The target was an integrase, or possibly a single domain of one. Its binding site lay mostly on helices, where leucine and phenylalanine side chains formed a hydrophobic patch among polar and charged residues.

Target sequence: MAKSKMFLGHKNKTQWNVSLWINNDESLYRLAQDFIAANTNRNDAARHMMLFLEQTGQDKTPDGFKYSTTAIRAAMVGM

The starting design was a helical minibinder of 69 residues: SDEEIVREIFKLLAELMQLLETGASADAIRDVLDEIQDEFDKIEDPEDSLTKTAKALYDTLRKRFEAMQ

The two are predicted to dock like this:
């Protein structure tokens, strides 16, 4: 397990790619903001957004990286 | 279970978002809003955090639609 390697300033490729899409796609950015506003903490916001994406058939970025709760939470930092 | 109900609500919310983005008829949008409300009527614990998230999303989208009328 390569825990010490950073990819473009992110913990791994999945966190890099999920952050890229959430922060640069208008629909995903708005969706993330809606989940942040609907929850009292980032962990719940990310878990609920992951469930939404999974239930709606959007479980991966267009580049094929999974929208995990951990990756979504990391993308939500500073939003 | 409430989680299964909320998962169905999430599908309907995604459909509602698509209808709003593509400029669907008010009747089509109202039908989906009604379906979502019918699902909320099945909820046993409205204070659950997942359920409250779904309700907040629903209220946000309903208000966006009402502002367009």
């Amino acid at each position: 397990m390569a825990k010490s390697k950073m990819f473009l300033g992110h913990k791994n490729k999945t966190q890099w790619n999920v952050s890229l899409w959430i922060n640069n796609d208008e629909s995903l950015y708005r969706l993330a903001q809606d989940f942040i506003a609907a929850n009292t903490n980032r962990n719940d916001a990310a878990r609920h957004m992951m469930l939404f994406l999974e239930q709606t058939g959007q479980d991966k970025t267009p580049d094929g990286f999974k929208y995990s709760t951990t990756a979504i939470r990391a993308a939500m930092v500073g939003m | 279970s409430d989680e299964e109900i909320v998962r169905e609500i999430f599908k309907l919310l995604a459909e509602l978002m698509q209808l709003l983005e593509t400029g669907a008829s008010a009747d089509a949008i109202r039908d989906v809003l009604d379906e979502i409300q019918d699902e909320f009527d099945k909820i046993e614990d409205p204070e659950d955090s997942l359920t409250k998230t779904a309700k907040a999303l629903y209220d946000t989208l309903r208000k966006r639609f009402e502002a367009m009328q």

All structures and binding effects described here were computed, and only experiments could confirm them.

On the binder's first helix, Phe10, Ala14 and Met17 together covered the target's Leu31, Leu51, Phe52 and Thr56, while Arg7 and Glu21 formed salt bridges to the target's Glu54 and Arg30. On its third helix, Leu50, Thr53, Ala56 and Leu57 lay along the surface around the target's Phe35, Ala38 and His48, and Arg64 paired with the target's Asp34. Each round made one or more substitutions in the running best, the most favorably predicted binder so far.

Round 1 set Phe10→Trp and Glu21→Trp against the starting design, and the predicted advantage went to the starting design by a wide margin. Phe10 had rested on the target's Leu51 and Phe52, and Glu21 had paired with its Arg30. The variant could not be placed reliably on the target, so its contacts were unknown. Crowding by either indole ring, or loss of the salt bridge, may have been responsible.

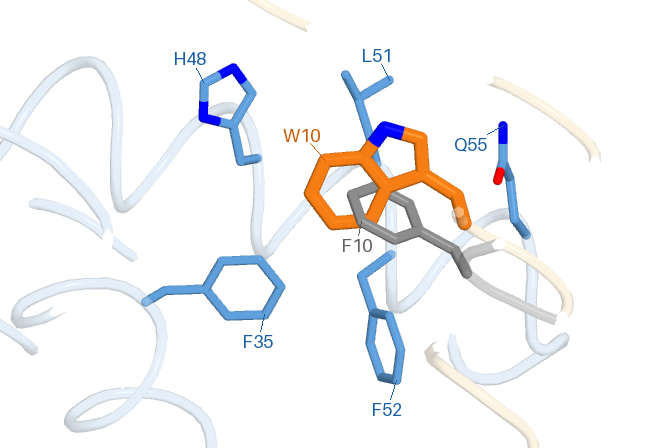
Phe10→Trp beside the target's Phe35, His48, Leu51, Phe52 and Gln55, with the old side chain in gray, the new one in orange and target residues in blue. Dashes in these pictures mark polar contacts in a single prediction; the discussion ignores those that don't recur across predictions.

In round 2, as a result of Arg7→Leu, predicted affinity increased. Arginine had formed a salt bridge with the target's Glu54 and a hydrogen bond with its Gln55, whereas leucine kept only the packing against Gln55. The contacts alone did not explain the gain, although exposed polar interactions often barely repay the cost of desolvating and ordering a long side chain. This variant became the running best.

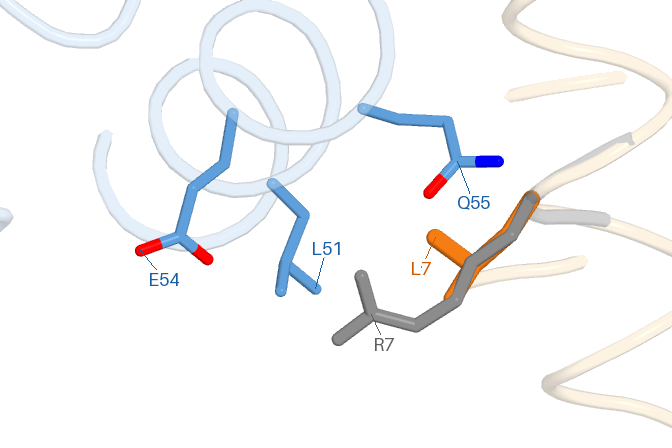
Arg7→Leu beside the target's Leu51, Glu54 and Gln55.

Round 3 combined Glu8→Asp, Met17→Ile, Leu50→His and Leu57→His, which, per the model, probably impaired recognition of the target severely. Glu8 had only grazed the target, but Met17 had covered its Leu31 and Phe52, Leu50 its His48 and Leu51, and Leu57 its Asp34 and Phe35. No dependable complex emerged. Polar histidines may have suited those surfaces poorly, though no single substitution could be blamed.

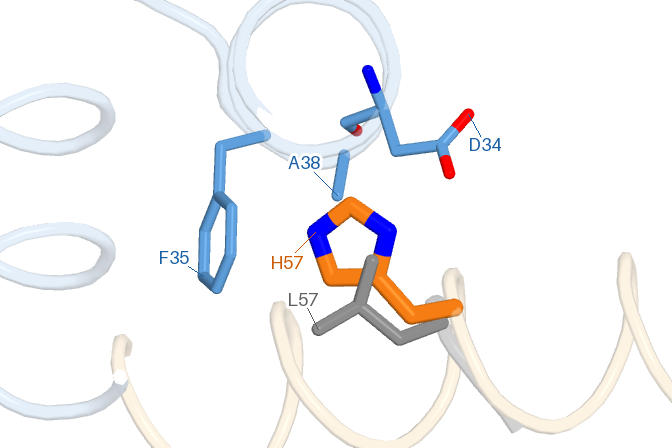
Leu57→His, overlaid on the earlier design's pose, near the target's Asp34, Phe35 and Ala38.

In round 4, Met17→Tyr, Thr53→Leu, Ala56→Val and Leu57→Tyr, when placed in the running best, seemed highly unfavorable to predicted binding. Thr53 had hydrogen-bonded to the target's Asn39 and His48, which a leucine side chain cannot do, and Ala56 had sat against its Ala38. The variant's position was uncertain, but every substitution added bulk, so crowding plausibly compounded the loss of the threonine hydroxyl.

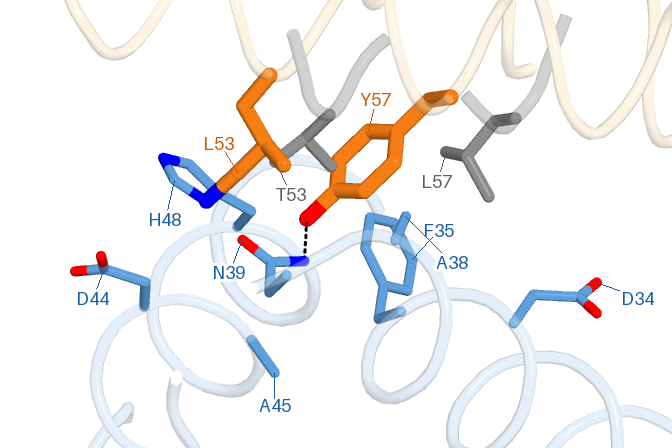
Thr53→Leu and Leu57→Tyr among the target's Asp34, Phe35, Ala38, Asn39 and His48.

Carrying Leu7→Tyr, Ser49→Met, Leu50→Ala and Arg64→Val in round 5, the binder was expected to attach far less firmly. Leu7 had touched the target's Gln55, and Ser49 had been peripheral. Arg64 had paired with the target's Asp34 and lain against its Arg30, despite their like charges. With no trustworthy complex to inspect, losing that salt bridge and shortening Leu50 remained only possible causes.

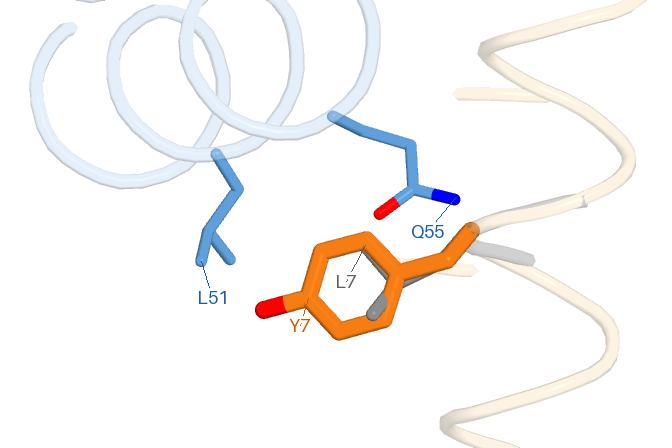
Leu7→Tyr, overlaid on the earlier design's pose, near the target's Leu51 and Gln55.

Round 6 compared Leu7→Tyr, Glu21→His, Leu50→Ala and Arg64→Leu with the running best, which held a large advantage in predicted binding. In the running best, Glu21 merely brushed the target's Ser27, so it had little contact to lose. This variant also lacked a reliable placement. It shared Tyr7, Ala50 and the removal of Arg64 with the previous one, suggesting a common cause without identifying it.

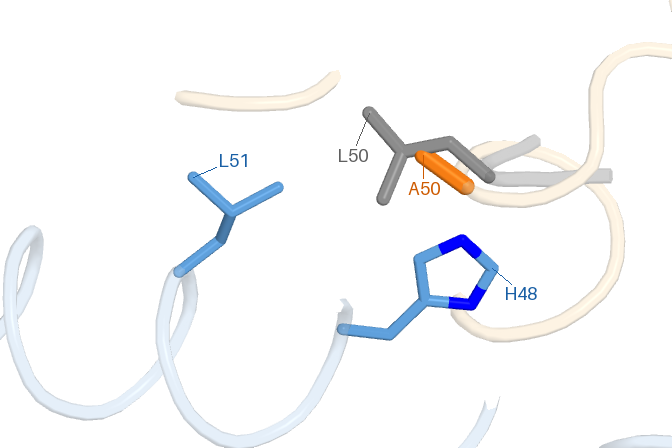
Leu50→Ala, overlaid on the earlier design's pose, near the target's His48 and Leu51.

With Met17→Arg in round 7, predicted affinity roughly held. Methionine had packed against the target's Leu31 and Phe52. Arginine kept the Leu31 contact and hydrogen-bonded to the side chain and backbone of the target's Ser27, to which the binder's Glu21 also gained a hydrogen bond. The polar gains may have offset the lost packing on Phe52. The running best kept its methionine.

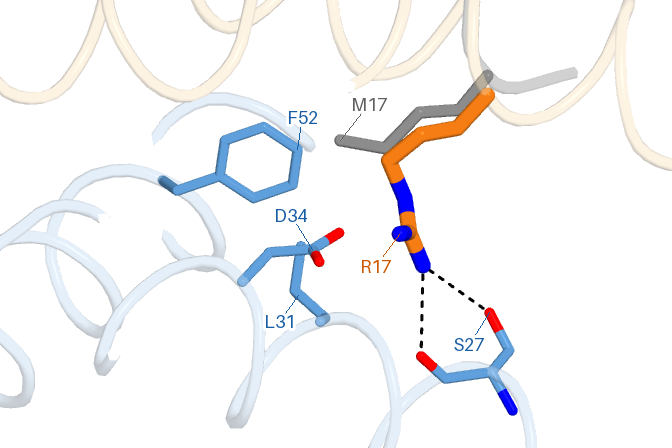
Met17→Arg beside the target's Ser27, Leu31, Asp34 and Phe52.

Round 8 introduced Phe10→Trp and Leu50→Phe, which the model indicated would probably impair recognition greatly. Both original residues had touched the target's Leu51, so two larger side chains may have competed for limited space, although no credible complex was available to check. Tryptophan at binder position 10 had now appeared in two poor variants, neither of which isolated it.

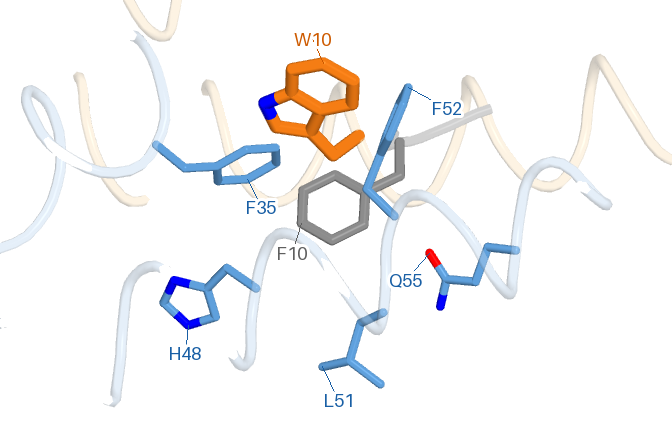
Phe10→Trp beside the target's Phe35, His48, Leu51, Phe52 and Gln55.

In round 9, Ala14→Gly and Leu57→Arg appeared strongly unfavorable to modelled binding. Ala14 had fitted against the target's Phe52 and Thr56, and Leu57 against its Asp34 and Phe35. The new contacts could not be established. Glycine removes a packing methyl group and tends to destabilize helices, while arginine may have brought charge too near the hydrophobic patch, even with Asp34 available as a partner.

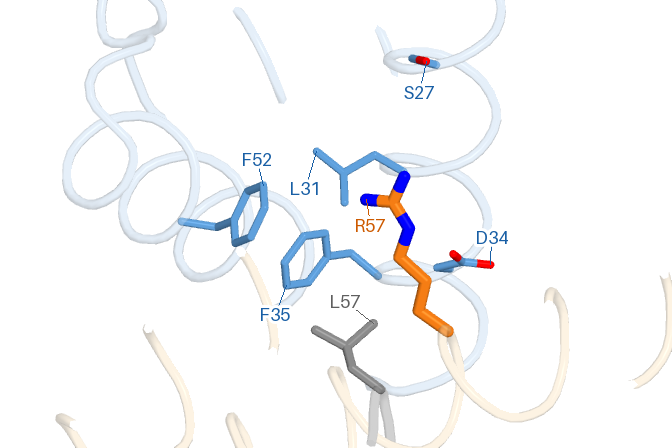
Leu57→Arg among the target's Ser27, Leu31, Asp34, Phe35 and Phe52.

Carrying Phe10→Tyr, Met17→Arg, Leu57→Ile and Leu61→Phe in round 10, the binder was predicted to attach more firmly. Tyr10 kept the target's Leu51 and Phe52 and also reached its Phe35 and Gln55. Arg17 hydrogen-bonded to the target's Ser27, as did Glu21, and this time preserved methionine's packing on both Leu31 and Phe52. Ile57 added the target's Ala38 to the contacts with Asp34 and Phe35, and Phe61 skimmed the target's Leu31 and Asp34, where leucine had made no lasting contact.

Elsewhere, the binder's Lys11 left the target's Gln55, and its Leu50 left the target's Leu51. Broader coverage of the hydrophobic patch plausibly outweighed those losses, but the credit belonged to the combination. All four substitutions entered the running best.

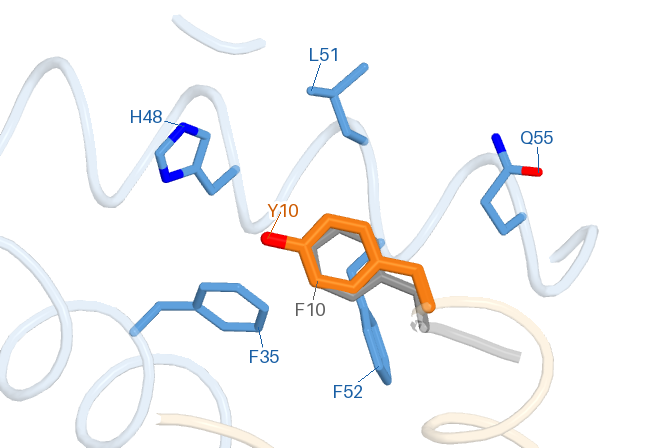
Phe10→Tyr beside the target's Phe35, His48, Leu51, Phe52 and Gln55.

Round 11 set Arg64→Ile against the running best, and predicted binding heavily favored the running best. Isoleucine could not replace the salt bridge to the target's Asp34 and probably lacked the reach to lie along its Arg30. This substitution alone left the binder without a convincing placement, suggesting that Arg64 was an anchor despite the neighboring positive charge.

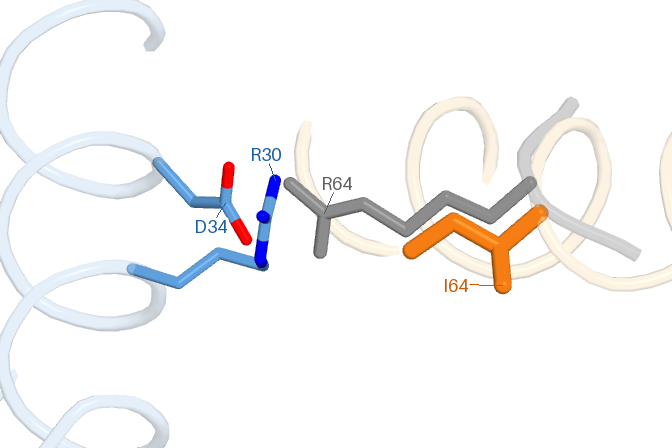
Arg64→Ile beside the target's Arg30 and Asp34.

In round 12, as a result of Leu13→Gly and Arg64→Tyr, computed affinity decreased sharply. Leu13 had scarcely reached the target's Phe52, so glycine there may have mattered more for the binder's own helix. Tyrosine offered no positive charge to the target's Asp34. The complex was again uncertain, and the two effects could not be separated.

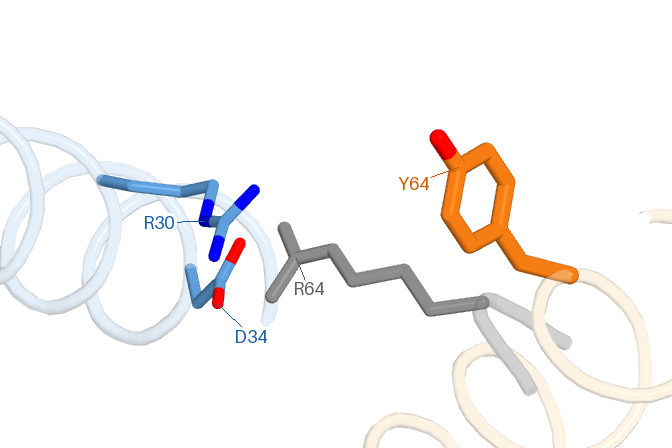
Arg64→Tyr, overlaid on the earlier design's pose, near the target's Arg30 and Asp34.

Round 13 brought Leu7→Ile and Thr51→Val, which, per the model, probably enhanced recognition of the target. Ile7 lay against the target's Gln55 as leucine had, and binder position 51 made no persistent target contact before or after. Arg17 gained a hydrogen bond to the target's Gln58 but left its Phe52, while Tyr10 and Leu50 lost their packing on the target's Gln55 and His48, respectively. A subtle shift of the helices was possible, but the contacts gave no clear explanation. Both substitutions were carried forward.

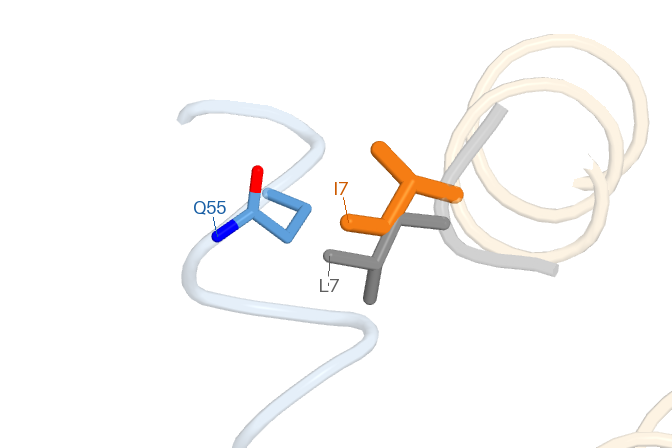
Leu7→Ile beside the target's Gln55.

In round 14, Leu19→Gln, when placed in the running best, seemed largely inconsequential for predicted binding. Neither side chain engaged the target steadily, which was consistent with a position outside the interface that could accept a polar residue. The substitution was not kept.

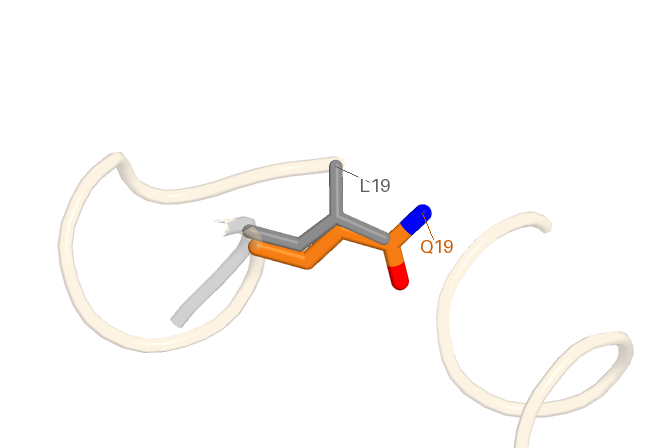
Leu19→Gln, with no target residue close enough to be drawn.

Carrying Tyr10→Thr and Arg64→Thr in round 15, the binder was expected to attach much less firmly. Tyr10 had spanned the target's Phe35, Leu51 and Phe52, and Arg64 had engaged its Arg30 and Asp34. No reliable arrangement was found for the variant. Short, uncharged threonine presumably supplied neither the aromatic surface nor the ion pair.

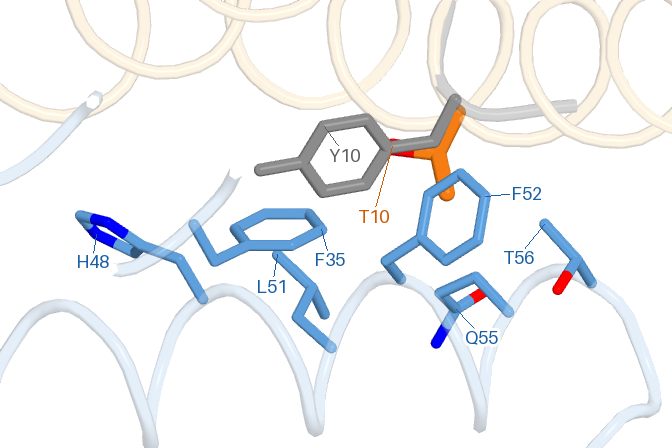
Tyr10→Thr, overlaid on the earlier design's pose, near the target's Phe35, Leu51, Phe52 and Gln55.

Round 16 compared Glu21→Tyr with the running best, and the predicted advantage lay overwhelmingly with the running best. Glutamate had hydrogen-bonded to the target's Ser27, whereas tyrosine found no stable partner on the target. The binder's Leu50 regained contact with the target's His48, evidently without compensating. Glu21 may also have helped orient the binder's Arg17, one helical turn away, which could account for so large an effect.

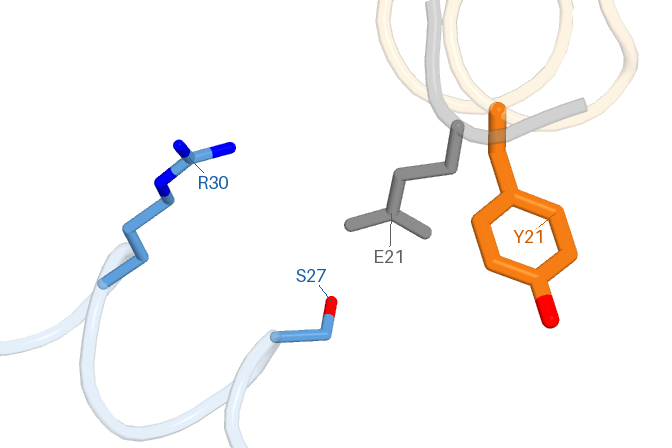
Glu21→Tyr beside the target's Ser27 and Arg30.

In round 17, as a result of Arg64→Tyr, predicted affinity fell steeply. The salt bridge to the target's Asp34 and the packing along its Arg30 both disappeared, and tyrosine made no sustained contact in their place. This substitution was therefore damaging in the model even without the glycine that accompanied it in round 12.

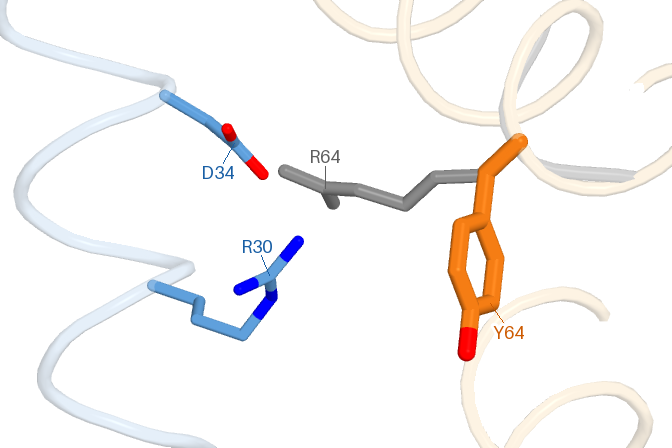
Arg64→Tyr beside the target's Arg30 and Asp34.

The overall best was the design from round 13, which differed from the start by Arg7→Ile, Phe10→Tyr, Met17→Arg, Thr51→Val, Leu57→Ile and Leu61→Phe. It was predicted to bind far better than the starting design, and its interface was modelled with confidence.

Final sequence: SDEEIVIEIYKLLAELRQLLETGASADAIRDVLDEIQDEFDKIEDPEDSLVKTAKAIYDTFRKRFEAMQ

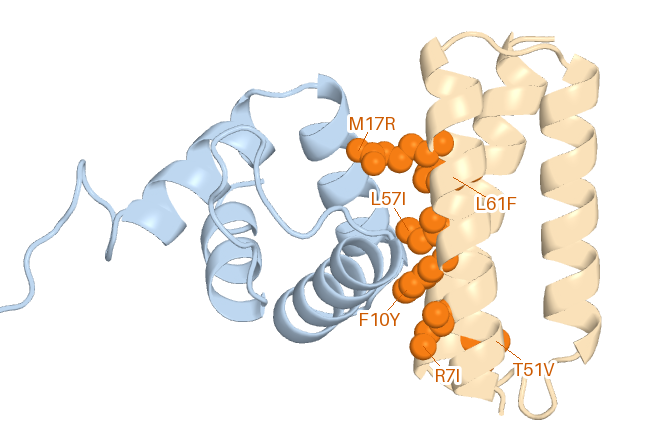
The final complex, with the target in pale blue, the binder in pale orange and the side chains that differ from the start as orange spheres.

For this target, the predictions favored a binder that covered the hydrophobic patch and made specific polar contacts around it. On the first helix, that meant an aliphatic residue at position 7 against the target's Gln55, tyrosine or phenylalanine at 10 over its Leu51 and Phe52, and a small alanine at 14 against its Phe52 and Thr56. Arg17 and Glu21 supplied hydrogen bonds to the target's Ser27, although arginine alone had only tied with methionine. On the third helix, the favored design kept Thr53 for the target's Asn39 and His48, Ala56 for its Ala38, a branched hydrophobic residue at 57 for its Phe35, and Arg64 for its Asp34.

The clearest predicted penalties came from single substitutions that replaced the binder's Arg64 with isoleucine or tyrosine, or its Glu21 with tyrosine. Combined substitutions gave less certain reasons to avoid tryptophan or threonine at binder position 10, glycine within the first helix, histidine, tyrosine or arginine at 57, and replacements for Leu50 or Thr53.